# Mutating a nanobody against a Natrinema DUF7344 protein

The target is a DUF7344 domain-containing protein from Natrinema, and the binder is a 117-residue nanobody.

Target sequence: MEYETHPPVTDEQTIDTLFALLRNRYRRDVVDILSERESSMPLHDLAAVVATAETGPESDRASTERTHEVAATLHHSHLPKLDDADIVDYDTETHSVTPVRATALAALMRSVENGR

Starting nanobody: QVQLVESGGGLVQSGDSLRLSCTASGRLDDDYFLGWYRQAPGKRRELVADIYSESSIYYADSVKGRFTISRDNTKDTVYLQMNSLKPEDTAVYYCNAYDLNTSEYYWGKGTQVTVSS

Modelled complex:
């Protein structure tokens, strides 16, 4: 009788998948943003934060046009990939993004960025 | 407010083509995702394809290479060209518009597509 037990992630396939996810800046930004949240975030809000991070220290916020381009890229590519790997739960009908394993992946990402 | 009306559904045979149209009653600007979802009996509704711009288009893996989405802004219409239809494409097809400025979304009532063997 098992209760509250989760199977461990398959080591090599999961590791390869996670590093592939981390190769893209937008996916890293999404993971980082959502790692600090416990509730869902609307696509538009997420895209605004990601787009603003892209502009760097020279601008306080991204343009509406750029935010919509980022929203499209997240919706069409990156959120589906993160959802397939159970990093987020992306509801394509409501355009709502919920963290699932974002905290764990963010921790991995930060340990790699810091050297080892 | 946007109202969406689908047309072009029907009964076809495996291997046939069909073109769905969805016309908006309100003027659509460039700040919408426009797309097609489908719901087969006993399944959840799934995103089939949507379009933001000519350079930003999504297709579900199950339809890539067979379906083509396009839009005609002069007619406020989005199209789904469905080629090489299979029985597993049988579903009610819904048009959807998602307003990127307001996060509002609008659904059509759906059009039935049935693909016989």
């Amino acid at each position: 009788m098992e209760y509250e037990t989760h199977p461990p992630v398959t080591d090599e396939q999961t590791i390869d998948t996670l590093f592939a996810l981390l190769r893209n800046r937008y996916r890293r930004d999404v993971v980082d943003i959502l790692s600090e949240r416990e509730s869902s975030m609307p696509l538009h809000d997420l895209a605004a934060v990601v787009a603003t991070a892209e502009t760097g220290p020279e601008s306080d916020r991204a343009s509406t046009e750029r935010t919509h381009e980022v929203a499209a890229t997240l919706h069409h590519s990156h959120l589906p990939k993160l959802d397939d790997a159970d990093i987020v739960d992306y509801d394509t009908e409501t355009h709502s993004v919920t963290p699932v394993r974002a905290t764990a992946l963010a921790a991995l990402m930060r340990s790699v960025e810091n050297g080892r | 407010q946007v109202q969406l009306v689908e047309s072009g559904g029907g009964l076809v045979q495996s291997g046939d083509s069909l073109r769905l149209s969805c016309t908006a009653s309100g003027r659509l600007d460039d700040d919408y995702f426009l797309g097609w979802y489908r719901q087969a009996p006993g399944k959840r509704r799934e995103l089939v394809a949507d379009i933001y711009s000519e350079s930003s288009i999504y297709y579900a893996d199950s339809v890539k290479g067979r379906f083509t989405i396009s839009r005609d802004n002069t007619k406020d219409t989005v199209y789904l060209q469905m080629n090489s239809l299979k029985p597993e494409d049988t579903a009610v097809y819904y048009c959807n518009a998602y307003d990127l400025n307001t996060s509002e979304y609008y659904w059509g009532k759906g059009t039935q597509v049935t693909v016989s063997s």

The site combines a helical stretch from Thr64 to His76 with two other segments, Pro42 to His44 and Thr92 to His95. Numbering runs sequentially along each chain, with no antibody scheme. Every structure and outcome here is computed, and none has been confirmed by experiment. Each mutant is made from, and compared with, the best design so far, called the working design. All mutations are in the nanobody.

1. Q: What does Phe33Arg do to the interaction with the target? A: It is predicted to loosen it greatly, so the starting design stays. In CDR1, Phe33 rests against the target's Leu43, Ala72, His75 and His95. With arginine, the complex cannot be modelled reliably. A flexible, charged side chain is probably a poor substitute for a ring on this partly nonpolar patch.

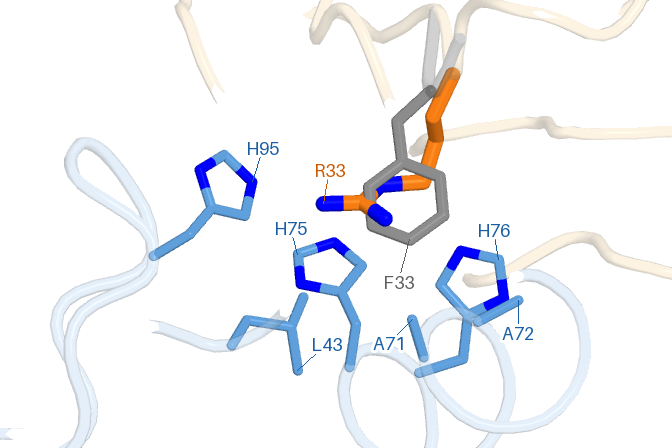
Phe33Arg laid onto the earlier pose near target Leu43, Ala72, His75 and His95, with the old side chain gray, the new one orange and target residues blue. Here and below, any dashes link polar atoms that lie close in one sampled model; a bond that most other predictions lack is treated as absent in the text.

2. Q: Is Tyr52Ser/Ser56Ala/Leu100Ser/Ser103Ile a gain or a loss for binding? A: A large predicted loss, and it is dropped. In the working design, Tyr52 and Leu100 both touch target His68, Ser56 hydrogen-bonds to His76, and Ser103 only grazes His44. The mutant has no dependable placement. Stripping bulk from around His68 may hurt, but the mutations cannot be judged separately.

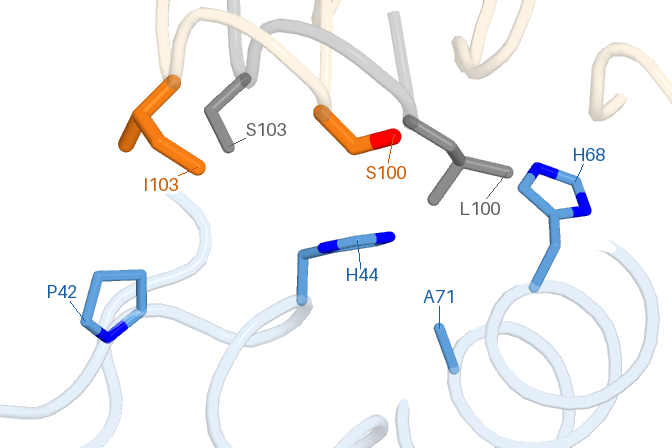
Leu100Ser and Ser103Ile, with target Pro42, His44, His68 and Ala71.

3. Q: The claim is that Tyr105Asn makes a better binder. Agree or disagree? A: Agree, it is predicted to bind far better and becomes the working design. In CDR3, Tyr105 lies against target Thr94, whereas Asn105 hydrogen-bonds to the backbone of Glu93. A short amide seems to suit this loop better than a bulky ring, even though the nanobody's Arg45 loses its packing against Glu93.

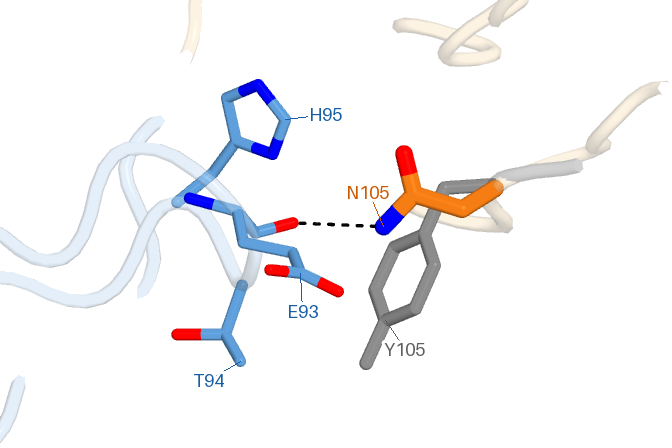
Tyr105Asn beside target Glu93, Thr94 and His95.

4. Q: Does Tyr52Trp/Ser56Ile/Tyr98Arg/Leu100Phe bind less or more avidly? A: Much less avidly, by prediction, so it is set aside. Larger rings replace the side chains touching target His68, isoleucine cannot make Ser56's hydrogen bond to His76, and a charge replaces the tyrosine beside His95. Crowding or the lost contacts could be responsible, but the modelled complex is too uncertain to say.

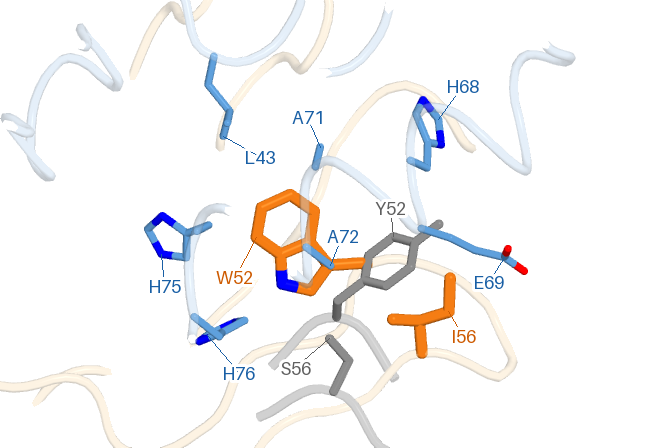
Tyr52Trp and Ser56Ile, with target His68, Glu69, Ala72 and His76.

5. Q: Does Ser56Asp/Ile57Phe/Tyr98Asn/Leu100Phe strengthen, weaken or preserve binding? A: It weakens it sharply, by this estimate, and is not kept. Ser56 bonds to target His76, which Ile57 just brushes, while Tyr98 meets His95 and Leu100 meets His68. No trustworthy complex emerges for the mutant. Like the previous one, it removes Tyr98 and adds Phe100, making both changes suspects without isolating either.

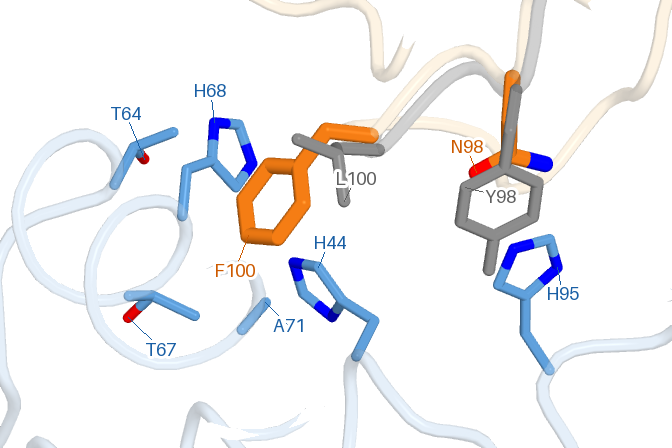
Leu100Phe and Tyr98Asn laid onto the earlier pose, near target His44, His68 and His95.

6. Q: What does Ser56Tyr do to the interaction? A: It loosens it in the prediction, so serine stays for now. This CDR2 position trades a hydrogen bond to target His76 for ring contact with Glu69 and Ala72. Elsewhere in the nanobody, Phe33 gains contact with target Ala71 and Arg45 settles against Glu93 again. In this setting, the added packing apparently does not repay the lost bond.

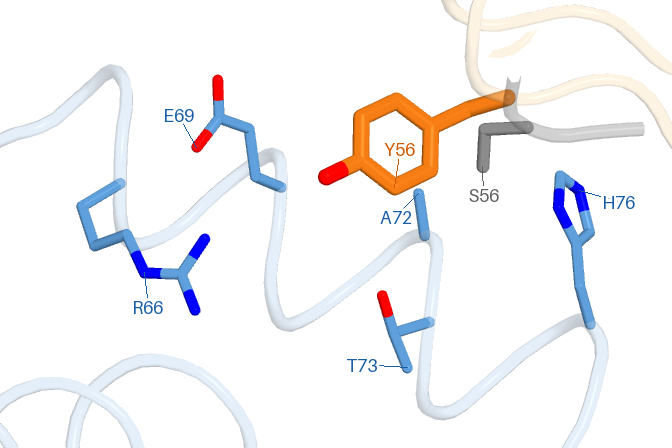
Ser56Tyr among target Glu69, Ala72, Thr73 and His76.

7. Q: Would you call Asp50Glu/Ser56Ala/Ile57Pro/Tyr98Leu a gain or a loss? A: Seemingly a heavy loss in predicted binding, leaving the working design unchanged. Asp50 hydrogen-bonds to target His75 and His76, and glutamate has a longer reach that may not fit. Ser56's hydroxyl and Tyr98's ring also go, and proline could distort CDR2. With the mutant's position unresolved, these remain possibilities.

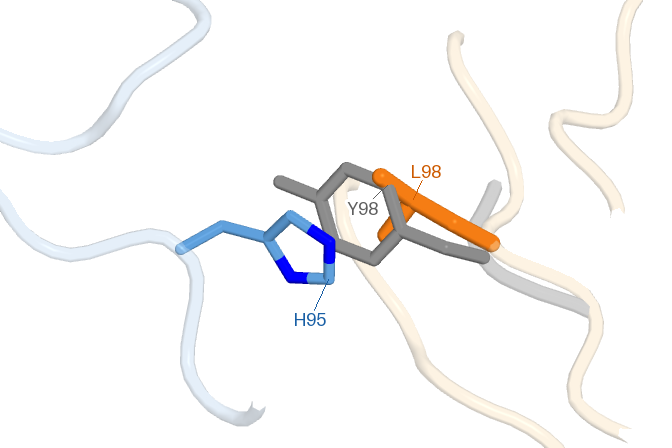
Tyr98Leu laid onto the earlier pose, next to target His95.

8. Q: Phe33Leu improves on the working design. Agree or disagree? A: Disagree; it is predicted to bind worse and is not adopted. Leucine keeps the contact with target His75 but gives up those with Leu43, Ala72 and His95. The nanobody's Tyr98 picks up Leu43 instead. The smaller side chain seems to cover the patch less well here, though its hydrophobic character may explain why it costs less than arginine.

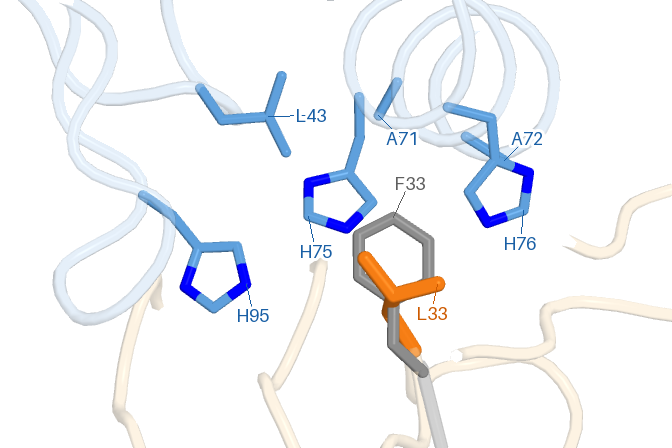
Phe33Leu facing target Leu43, Ala72, His75 and His95.

9. Q: Is Asp50Arg/Tyr52Glu/Leu100Phe/Asn101Asp a less or more avid binder? A: Far less avid, as modelled, and it is discarded. The charge reverses at position 50, which bonds to target His75 and His76. Tyr52, Leu100 and Asn101, all partners of His68, change too. No credible arrangement is found, and acids placed near the target's Glu65 and Glu69 may be part of the trouble.

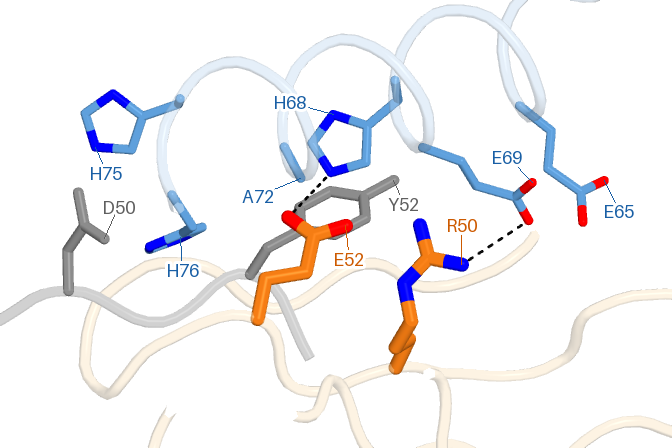
Tyr52Glu and Asp50Arg, with target Glu65, His68, Glu69, His75 and His76.

10. Q: What is your best estimate for Asp30Ser: stronger, weaker or preserved binding? A: Stronger, by this estimate, and the mutation joins the working design. Neither aspartate nor serine at this CDR1 position makes a lasting contact with the target, so contacts do not explain the gain. Removing a negative charge or altering the loop's shape might help indirectly.

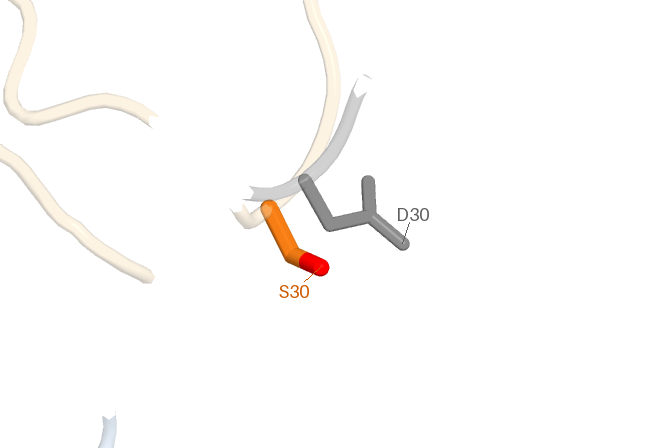
Asp30Ser, with no target residue close enough to be drawn.

11. Q: What does Phe33Leu/Leu34Val/Ser56Tyr/Ser103Gly do to the interaction? A: It is predicted to tighten it, and all four mutations are carried forward. As before, Leu33 keeps only target His75, and Tyr56 exchanges hydrogen bonding to His76 for contact with Glu69 and Ala72. Position 34 stays off the interface, and 103 still only skims His44.

Elsewhere, the nanobody's Tyr37, Arg45 and Tyr98 gain packing against target Thr92, Glu93 and Leu43, respectively. Its Asp61 no longer sits near the like-charged target Asp84, while Asp31 loses a hydrogen bond to His68 and Tyr58 loses contact with Pro80. Phe33Leu and Ser56Tyr each fared worse alone, before Ser30 arrived, so context seems to matter and no single mutation earns the credit.

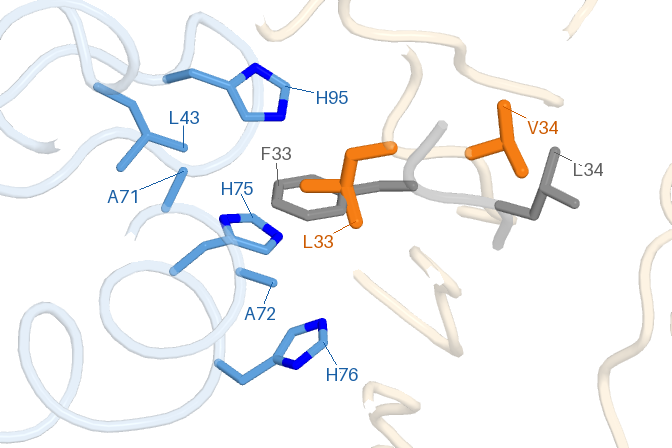
Phe33Leu and Leu34Val, with target Leu43, Ala72, His75 and His95.

12. Q: Is Asp50Asn/Tyr58Leu/Leu100Asn/Asn101Trp a gain or a loss, in your view? A: A steep predicted loss, so the working design stands. The nanobody docks differently. Asn50 lacks the aspartate's bonds to target His75 and His76, and position 58 moves from His76 to Glu69. Positions 100 and 101 leave His68: Asn100 meets Asn24, Arg27, Ser77 and His78, while Trp101 meets Ala20, Leu21, Arg27 and Lys81. These new contacts apparently cannot make up for the original fit.

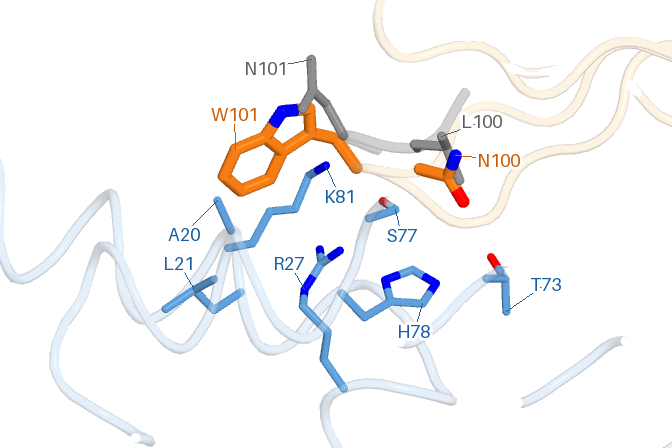
Leu100Asn and Asn101Trp, with the old binder laid onto the new pose, near target Ala20, Leu21, Arg27, Ser77, His78 and Lys81.

13. Q: Suppose someone says Leu33Ser binds better. Do you agree? A: No, it is predicted to bind much worse, and leucine stays. Leu33 leans on target His75, and with serine the complex is no longer modelled with confidence. Alongside the arginine result, this suggests that position 33 needs a reasonably large hydrophobic side chain.

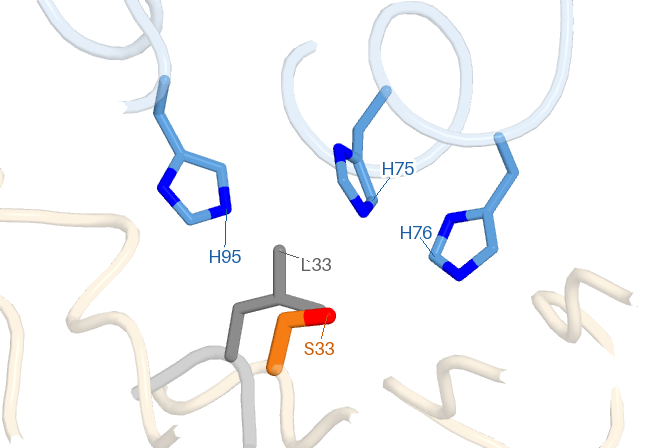
Leu33Ser near target His75, His76 and His95.

14. Q: Does Tyr56Ser/Tyr58Phe/Leu100Met/Asn105Ser bind less or more avidly? A: Less avidly in the prediction, and it is passed over. Ser56 regains its bond to target His76 but leaves Glu69 and Ala72. Phe58 and Met100 preserve the contacts with His76 and His68. Ser105 loses the backbone bond to Glu93 and only brushes His95, while the nanobody's Tyr37 and Tyr98 lose packing against Thr92 and His44. The weaker hold on the target's loop is a plausible cause, though not an isolated one.

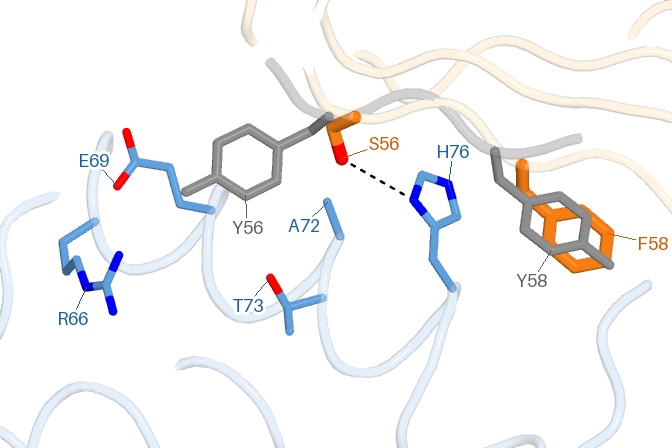
Tyr56Ser and Tyr58Phe, with target Glu69, Ala72, Thr73 and His76.

15. Q: Would you estimate that Tyr98Gln strengthens, weakens or preserves binding? A: It weakens predicted binding drastically, so tyrosine remains. In the working design, Tyr98 nestles against target Leu43, His44 and His95 and hydrogen-bonds to both the backbone and side chain of His44. Glutamine yields no reliable complex. It can form hydrogen bonds too, so the ring's shape and reach are probably what it lacks.

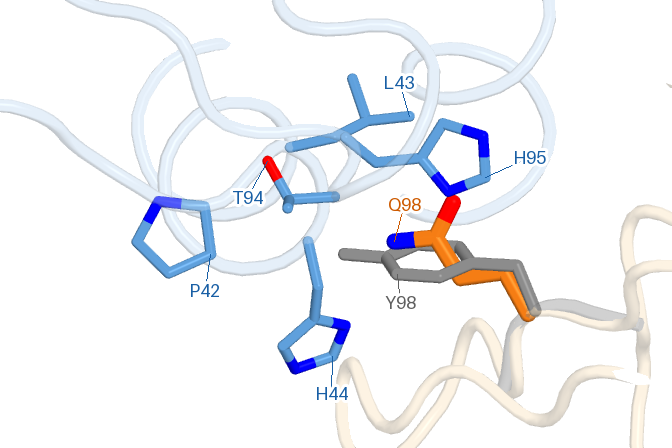
Tyr98Gln beside target Leu43, His44 and His95.

16. Q: How does Tyr52Phe/Tyr56Leu/Tyr58Arg/Asn105Ala affect the interaction? A: It is expected to loosen it severely and is not taken up. Tyr52 hydrogen-bonds to target His68 and lies along His68, Glu69 and Ala72; phenylalanine keeps the ring but lacks the hydroxyl. The rings at 56 and 58 leave the helix, and the amide that bonds to Glu93 disappears. The mutant cannot be placed with any certainty, and any of these changes could contribute.

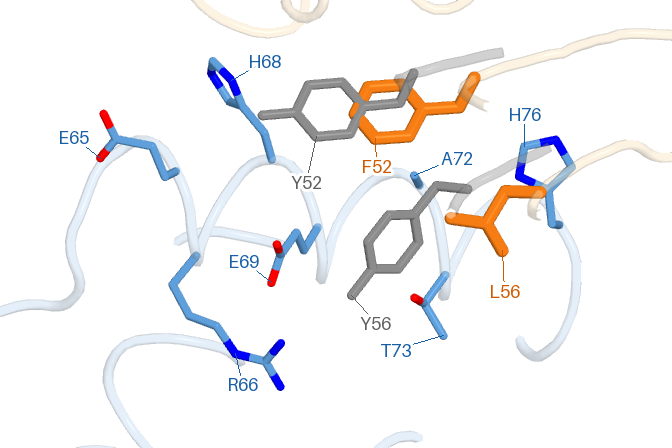
Tyr52Phe and Tyr56Leu, with target His68, Glu69, Ala72 and His76.

The best design overall is mutant 11, which carries Asp30Ser/Phe33Leu/Leu34Val/Ser56Tyr/Ser103Gly/Tyr105Asn relative to the start. It is predicted to bind far better than the starting nanobody, with a confidently modelled interface.

Final nanobody: QVQLVESGGGLVQSGDSLRLSCTASGRLDSDYLVGWYRQAPGKRRELVADIYSESYIYYADSVKGRFTISRDNTKDTVYLQMNSLKPEDTAVYYCNAYDLNTGENYWGKGTQVTVSS

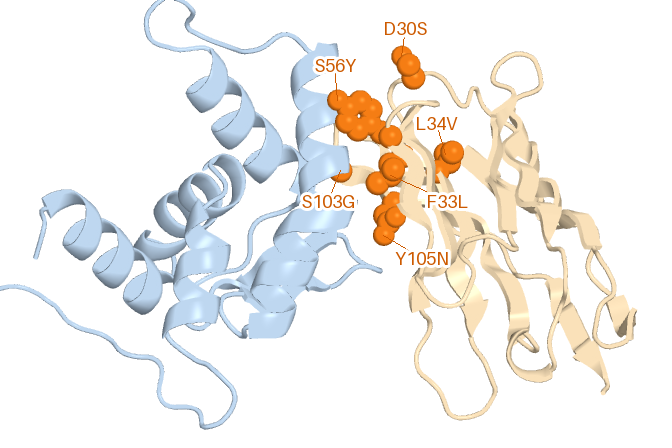
The whole final complex, with the target pale blue, the binder pale orange and the side chains that differ from the start as orange spheres.

So what does this target want from a binder? Single mutations give the clearest guidance. The predictions favor a hydrophobic side chain at nanobody position 33 against target His75, tyrosine at 98 among Leu43, His44 and His95, and asparagine at 105 to reach the backbone of Glu93. Serine is favored over aspartate at 30, for reasons the contacts leave open.

Along the target's helix, the favored design keeps the nanobody's Asp50 bonded to His75 and His76, tyrosines at 52, 56 and 58 against the helical face, and Asp31, Leu100 and Asn101 around His68. Framework residues Tyr37, Arg45 and Trp107 hold the target's Thr92 and Glu93, with Arg45 forming a salt bridge. These preferences are less certain, because most of these positions change only in groups or not at all.

The predictions argue against charged or small polar residues at 33, giving up the ring at 98, and replacing several of the partners of His68, His75 and His76 at once. They favor Leu33 and Tyr56 only in the combination that includes Ser30, Val34 and Gly103, so neither should be assumed to help alone.